Side-chain replacements in a minibinder against a Capnocytophaga transposase

The starting design is a helical minibinder of 83 residues, modelled against a DDE transposase family protein from Capnocytophaga. The target sequence may represent just one domain of that protein.

Target: MARLTNDEKQRLQEYAKLLYVRENITSQTELAQKVGVTVKTIAQWINDGNWERYKRNLVLTRNEQMALLLEELEELNSVIQNKEQGKRYADYKESNIRRNLIKDIKELETKASVSEAINALTGFLNFMRSQNLEKAQEVSHWVDVYIKDKMK

Starting design: MSKWRKELIKKLKKYIKQVDDPEAKELLEKLLDMVENGGKEELEEMFDYAFKVVKFFLENGIDIEIIIFLSYLAQRILKAILQ

Structure prediction before any mutation:
């Protein structure tokens, strides 16, 4: 049987990663058959490359990431409410998890707001440029000041 | 080369290494080439492309930090056009 060159192995690994991440073909046996490598090689690639994290990050929109954070918060609140009567409050670990989730949600909302502001102002400034260049140049300074303030 | 280009080129190169999606990576690499090699005459094309890349990243939900950076890069290019 022919040995794979390093270039051939890398191309097959990239192909397998594409199938795993984009096509959602996560069966290691199926991947091995499609790519022409062993199941052991596929398992090693998935683990070493942390392909689950890349898959998750590549396919999630901002709204989907927000929904996942909110779902986790709702799950935590449900766990607390399912405790014994008289004990339905967060313990110190649960309180810390909840605090961090709320912080993450707020950070994502803030980053989305910054992105939206920059894009809206840039689009508006470009529109102004098409209508009156001199006024666009004057406003450009204040847009720059505002965007820098928002990115603090 | 202006100070804003040097700083943003450094960050863009960093983000290209972080992105694994082949289509997204190709878009960033083309943007990098335009920013590194473009002059004043290319600023219009550079801005149009940068803004297109921002929209692609927004629609595909790629890392919000990268989206903020690309939005800022597009804005800096427009500011350069307006100077």
């Amino acid at each position: 049987m022919a040995r794979l060159t390093n270039d051939e192995k890398q191309r097959l690994q990239e192909y397998a990663k594409l199938l795993y991440v984009r096509e959602n073909i996560t069966s290691q046996t199926e991947l091995a058959q499609k790519v022409g490598v062993t199941v052991k090689t596929i398992a090693q690639w998935i683990n070493d490359g942390n392909w689950e994290r890349y898959k998750r990050n590549l396919v999630l929109t901002r709204n989907e990431q927000m929904a996942l954070l909110l779902e986790e918060l709702e799950e935590l609140n449900s766990v607390i409410q399912n405790k014994e009567q008289g004990k339905r409050y967060a313990d110190y670990k649960e309180s810390n998890i909840r605090r961090n989730l709320i912080k993450d949600i707020k950070e994502l909302e803030t980053k989305a707001s910054v992105s939206e502001a920059i894009n809206a102002l840039t689009g508006f400034l470009n529109f102004m440029r098409s209508q009156n260049l001199e006024k666009a140049q004057e406003v450009s300074h204040w847009v720059d000041v505002y965007i820098k303030d928002k990115m603090k | 080369m202006s100070k804003w280009r040097k700083e943003l080129i450094k960050k863009l190169k960093k983000y290209i290494k972080q992105v694994d999606d082949p289509e997204a990576k190709e878009l960033l690499e083309k943007l990098l080439d335009m920013v590194e090699n473009g002059g004043k005459e290319e600023l219009e094309e550079m801005f149009d492309y940068a803004f297109k890349v921002v929209k692609f990243f927004l629609e595909n939900g790629i890392d919000i930090e990268i989206i903020i950076f690309l939005s800022y890069l597009a804005q800096r290019i427009l500011k350069a056009i307006l100077q």

Every complex here is a predicted structure, and every effect on binding is computed from it rather than measured.

The binder lays its fourth helix against a helical surface of the target. At one end, its I64, E65 and I68 gather around target K111. In the middle, its S71 meets target I118 and N119, its Y72 and Q75 rest on target I147, and its R76 and K79 pair with target D144. At the far end, its L78, I81 and L82 surround target R129, supported by E44 and F47 from the binder's third helix. Each mutant is built on, and compared with, the best design so far, which I call the template.

The first mutant is S71->Y, at a serine that touches target I118 and hydrogen-bonds to N119. Predicted affinity is far lower, and the binder can no longer be placed reliably. Probably the helices approach too closely here to admit an aromatic ring.

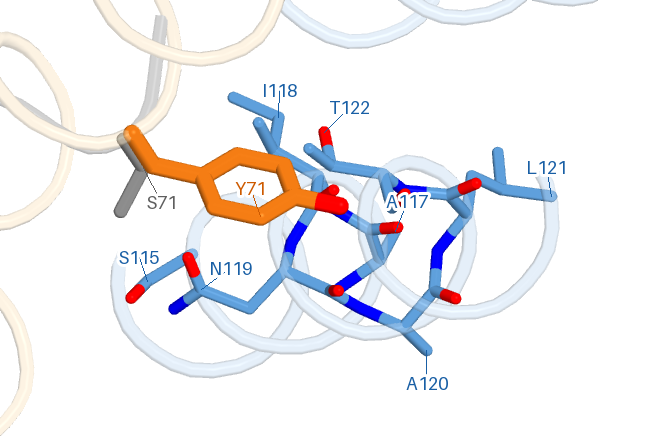
S71->Y overlaid on the template's pose near target S115, I118 and N119, with the old side chain gray, the new one orange and target residues blue. The close-ups each come from a single predicted structure, whose polar contacts are dashed; the text goes by what most predictions agree on, which may be fewer bonds.

I68->L alters a side chain lying against target K111 and S115. The modelled interface improves, and this mutant becomes the template. Leucine keeps both partners and adds target V114, while binder S71 gains a hydrogen bond to target S115. Moving the branch one carbon outward seems to let the helix settle more snugly.

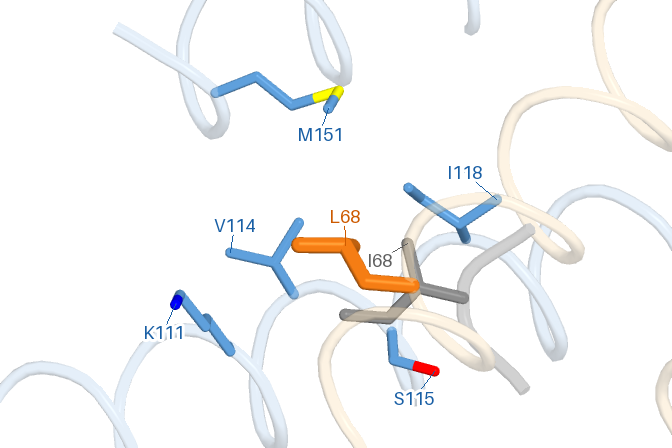
I68->L among target K111, V114, S115, I118 and M151.

R76->K exchanges one basic residue for another, where the arginine forms a salt bridge with target D144 and lies near the positive K148. The calculation disfavors it, so arginine stays. Lysine only grazes target D144, suggesting that the longer reach of arginine matters in this template.

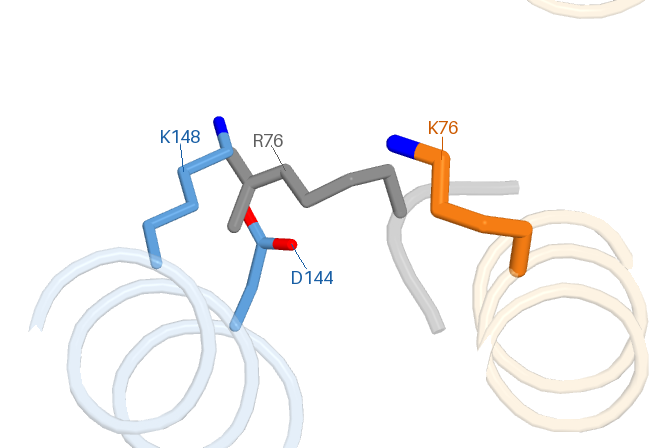
R76->K beside target D144 and K148.

In L78->E, the original leucine nestles among target T122, L125, N126 and R129. The mutant ranks far lower and yields no dependable binding orientation. The nearby arginine might look like a partner for glutamate, but the cost of burying a charge and losing hydrophobic packing probably outweighs any attraction.

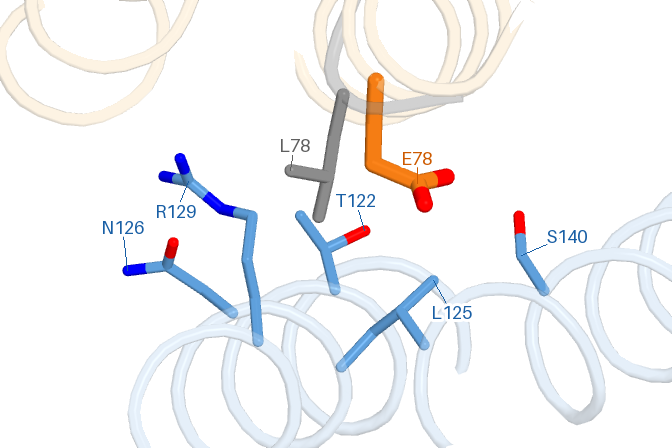
L78->E overlaid on the template's pose, with target T122, L125, N126 and R129.

D63->N neutralizes a binder loop residue that has no persistent contact with the target. Predicted affinity is essentially unchanged, and the template is kept. The asparagine merely brushes target L60, so this charge appears to count for little.

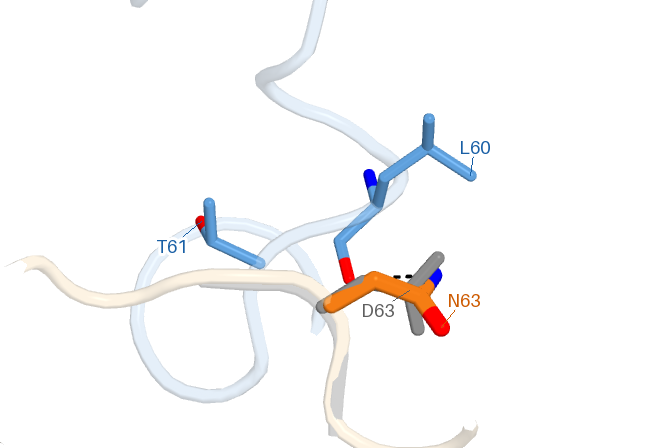
D63->N near target L60 and T61.

D20->H/I81->G combines a replacement in a loop, which makes no lasting target contact, with one at an isoleucine that leans on target R129. It is strongly disfavored, and the calculation finds no convincing placement for the binder. Glycine removes packing and may weaken the fourth helix, although its effect cannot be separated from that of the histidine.

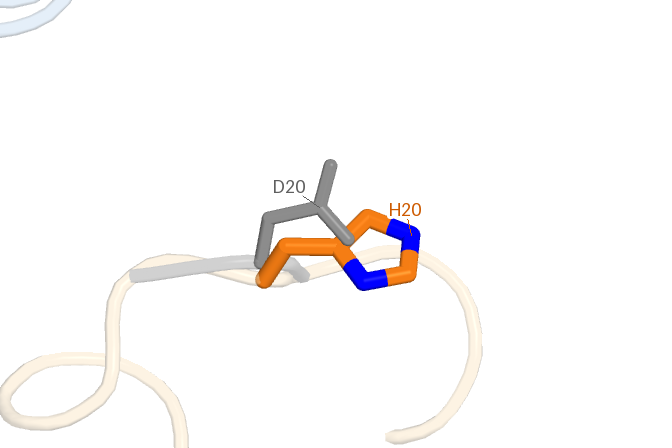
D20->H overlaid on the template's pose, with no target residue near enough to draw.

Q75->W puts an indole in place of a glutamine that, in the current template, touches target I118 and I147. Predicted affinity is higher, and the tryptophan is carried forward. It spreads across target L125, S140, V143, D144 and I147 and hydrogen-bonds to D144, though binder I81 loses its hold on target R129. The ring likely fills a broad, largely hydrophobic hollow while offering its NH to the acidic rim.

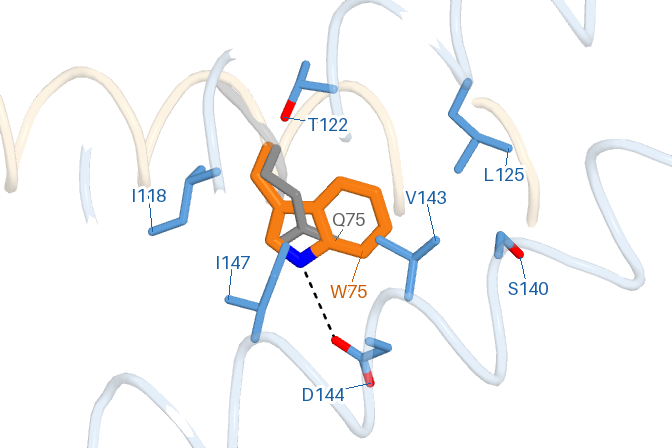
Q75->W with target I118, L125, S140, V143, D144 and I147.

P22->W/W75->L changes that same tryptophan along with a proline in the binder's second helix that skims target R56. The modelled interface deteriorates, and neither replacement is kept. Binder W22 reaches target L18 and binder I81 returns to target R129, but L75 contacts only target I118 and V143, with no hydrogen bond. Loss of the ring is a plausible cause, though the proline replacement may contribute.

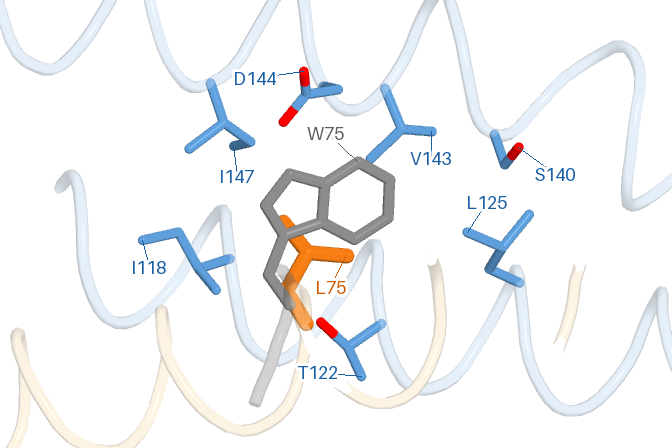
W75->L with target I118, L125, V143, D144 and I147.

P22->E changes the proline alone, at its glancing contact with target R56. The mutant ranks about level with the template, which stays. Glutamate finds no regular partner, as might be expected at the margin of the interface.

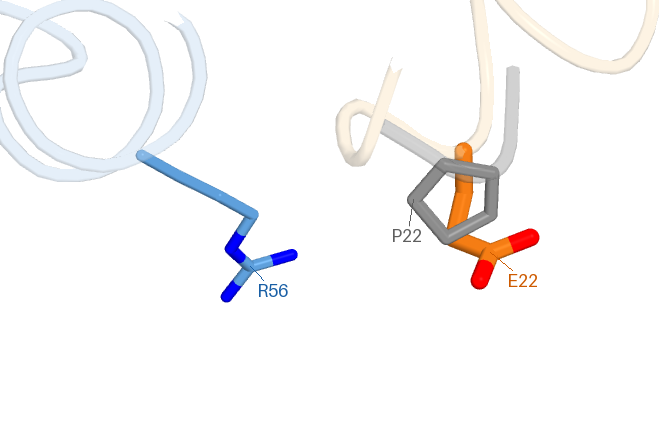
P22->E near target R56.

L58->E/I62->Q makes two hydrophobic residues polar. The leucine, in the third helix, only just reaches target N119, and the isoleucine, in the following loop, lightly touches target V59. The pair is favored by the calculation and joins the template. Binder E58 hydrogen-bonds to target N119, and binder Q62 brushes target V59 and L60. Binder E65 now rests against target K111, though also near the like-charged E107. Polar groups may suit this partly exposed edge, but neither replacement can be credited separately.

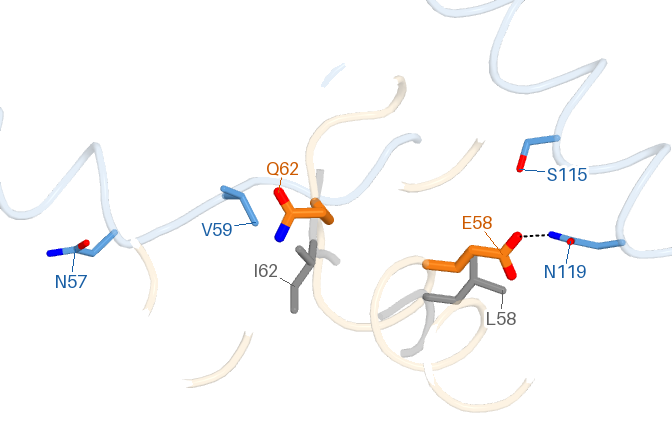
L58->E/I62->Q with target N57, V59, S115 and N119.

In G61->M/S71->I, the loop glycine lies loosely along target V59, L60 and T61, while the serine touches target I118 and hydrogen-bonds to S115 and N119. The combination is expected to reduce affinity and is dropped. Methionine makes no sustained contact. Isoleucine keeps the serine's neighbors but cannot make its hydrogen bonds, and the bond from binder E58 to target N119 also goes, as does some nearby packing. Taken with the tyrosine mutant, this suggests that position 71 needs a small polar group, although losing the glycine could also cost something.

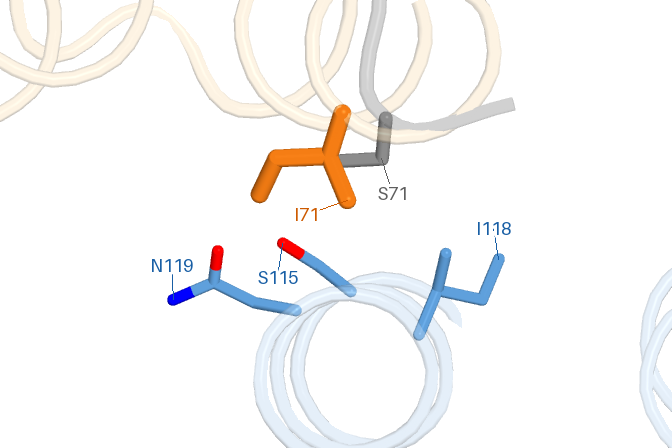
S71->I against target S115, I118 and N119.

I64->E introduces a charge where isoleucine sits against target L108, K111 and A112. This mutant ranks lower. Glutamate retains those neighbors and even adds a salt bridge to target R62, so the contacts alone do not explain the result. Perhaps the ion pair fails to repay the cost of stripping water from the carboxylate.

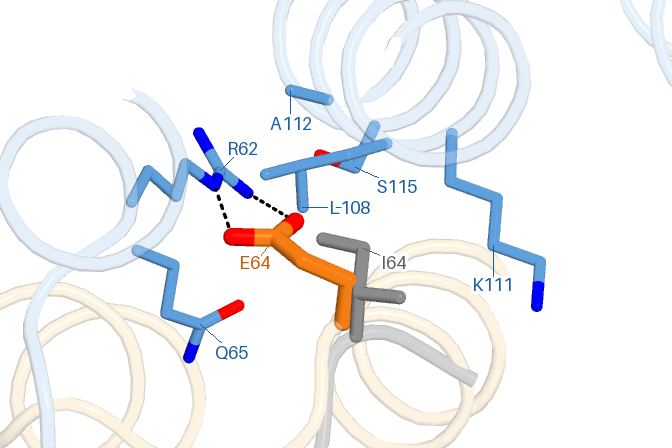
I64->E among target R62, L108, K111 and A112.

K79->R replaces a lysine that forms a salt bridge with target D144, close to K148. The calculation is about indifferent, and lysine remains. Arginine preserves the bridge and hydrogen-bonds to target S140. Elsewhere, binder R76 pairs with target D144 but approaches K148, and binder F51 loses contact with target G123, so gains and losses may cancel.

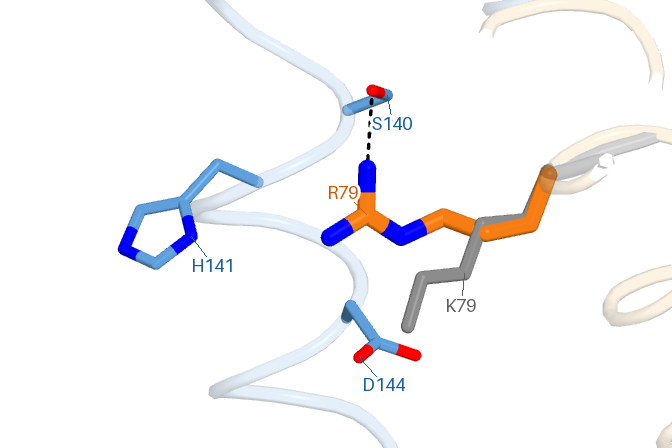
K79->R with target S140, H141 and D144, the template overlaid on the mutant's pose.

L82->Y enlarges a residue that lies against target R129 and Q137 and makes a backbone hydrogen bond to the latter. Predicted affinity is lower. Tyrosine adds contacts with target L125, L133, A136 and S140, including a hydrogen bond to the L125 backbone, but binder F51 and L78 lose their contacts with target G123 and R129, respectively. The ring may win its own contacts by unseating the rest of the binder.

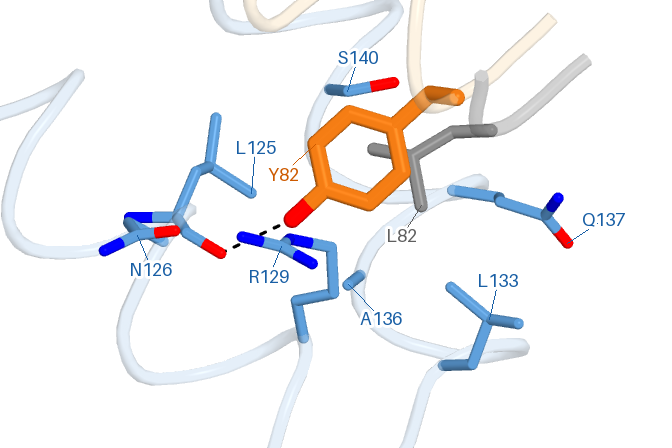
L82->Y with target L125, R129, L133, A136, Q137 and S140.

F47->L/L82->R changes the same leucine together with a phenylalanine that covers target T122 and N126. The modelled interface deteriorates sharply. Binder L47 hardly reaches the old partners, and binder R82 brings its positive charge beside target R129. Either could be damaging, and new polar links from binder D21, E23 and N60 to target R53 evidently do not compensate.

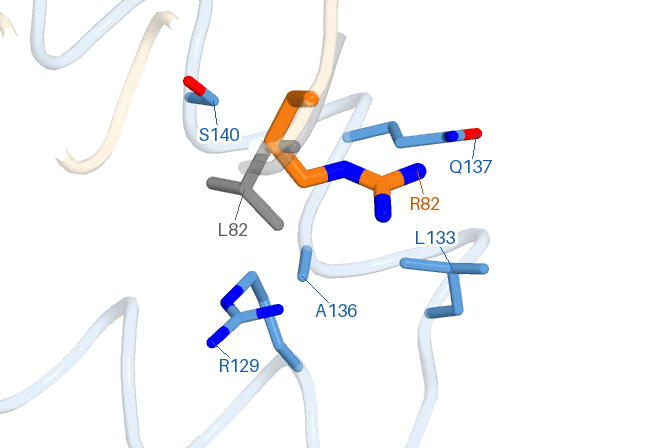
L82->R with target R129, L133 and Q137.

L68->I/L82->G restores the starting isoleucine where leucine now touches target K111, V114, S115 and M151, and removes the side chain facing target R129 and Q137. The mutant ranks far below the template. Binder I68 misses target M151, G82 keeps only faint contact, and binder I64 slips off target A112. Isoleucine was already the less favored choice at 68, and glycine probably adds lost packing and a frayed helix end.

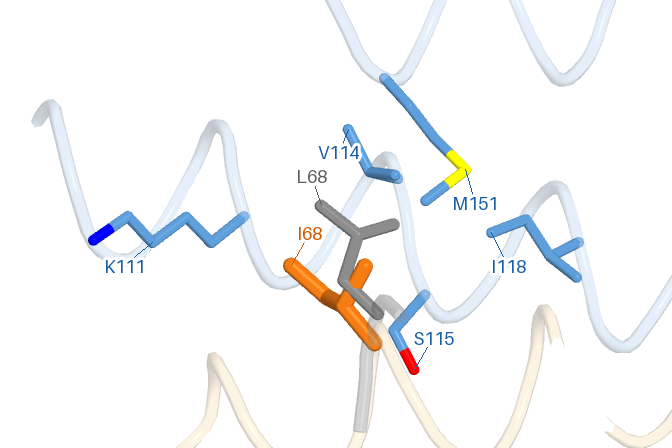
L68->I among target K111, V114, S115 and M151.

I64->Y puts a ring in place of the isoleucine on target L108, K111 and A112. It is disfavored by the calculation. Tyrosine loses target L108, and the salt bridge from binder E65 to target K111 disappears. Together with the glutamate result, this points to a site suited to a compact aliphatic side chain.

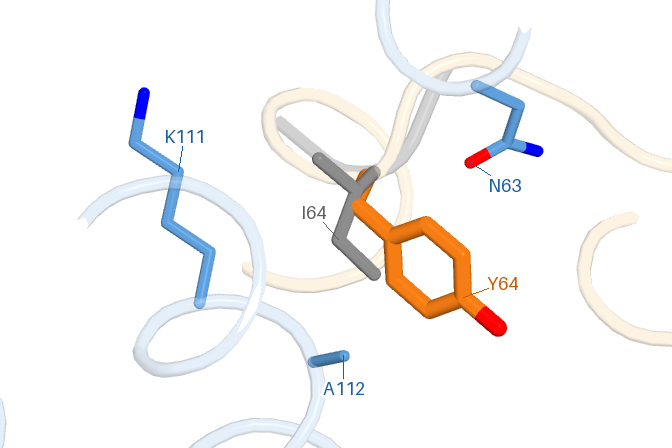
I64->Y with target N63, K111 and A112, the template overlaid on the mutant's pose.

W75->Y swaps aromatics where tryptophan spans target L125, S140, V143, D144 and I147. Predicted affinity is about the same, and the template keeps tryptophan. Tyrosine gives up target L125 and S140 but hydrogen-bonds to both the side chain and backbone of D144, which loses its salt bridge to binder K79. An aromatic ring bearing a hydrogen-bond donor seems to be the useful shared feature.

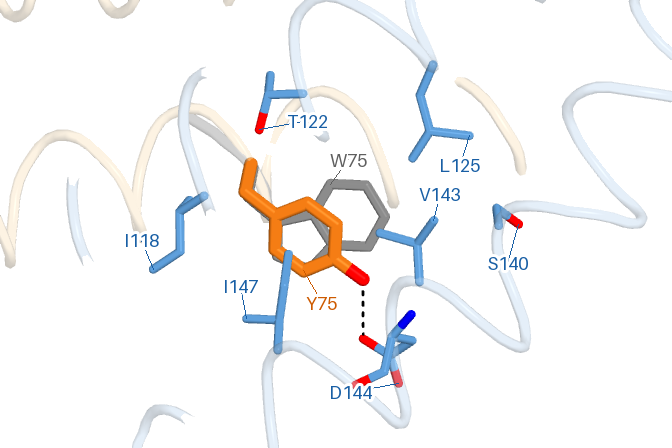
W75->Y with target L125, S140, V143, D144 and I147.

The best design overall carries L58->E/I62->Q/I68->L/Q75->W. It ranks far higher than the starting design, and its interface is predicted with confidence.

Final design: MSKWRKELIKKLKKYIKQVDDPEAKELLEKLLDMVENGGKEELEEMFDYAFKVVKFFEENGQDIEIILFLSYLAWRILKAILQ

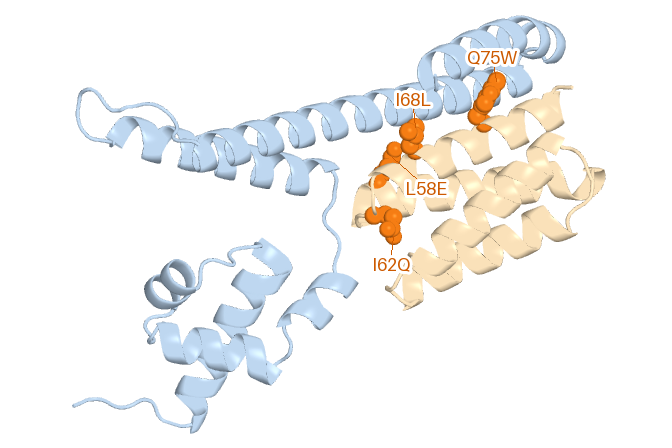
The final complex, with the target pale blue, the binder pale orange and the side chains that differ from the start as orange spheres.

For this target, the predictions favor a binder whose fourth helix carries the interface with side chains closely matched in size to their sites. They prefer isoleucine at 64 and leucine at 68 near target K111, a small hydrogen-bonding serine at 71 facing target S115 and N119, and tryptophan or tyrosine at 75 beside target V143, D144 and I147. Leucines at 78 and 82 suit the surface around target R129, and either lysine or arginine serves at 79 opposite target D144. In support, the favored design keeps F47 and R76 and has the polar pair E58 and Q62 at its edge. Binder E44, F51 and Y72 also make contacts, but no mutant tests them.

The predictions argue against bulk at binder position 71, an acid at 64 or 78, and tyrosine at 64 or 82. Glycine at 81 or 82 and arginine at 82 also look unfavorable, though that evidence comes only from double mutants. An extra salt bridge or hydrogen bond does not by itself raise predicted affinity, so each new contact needs weighing against the packing it disturbs and the charge it buries.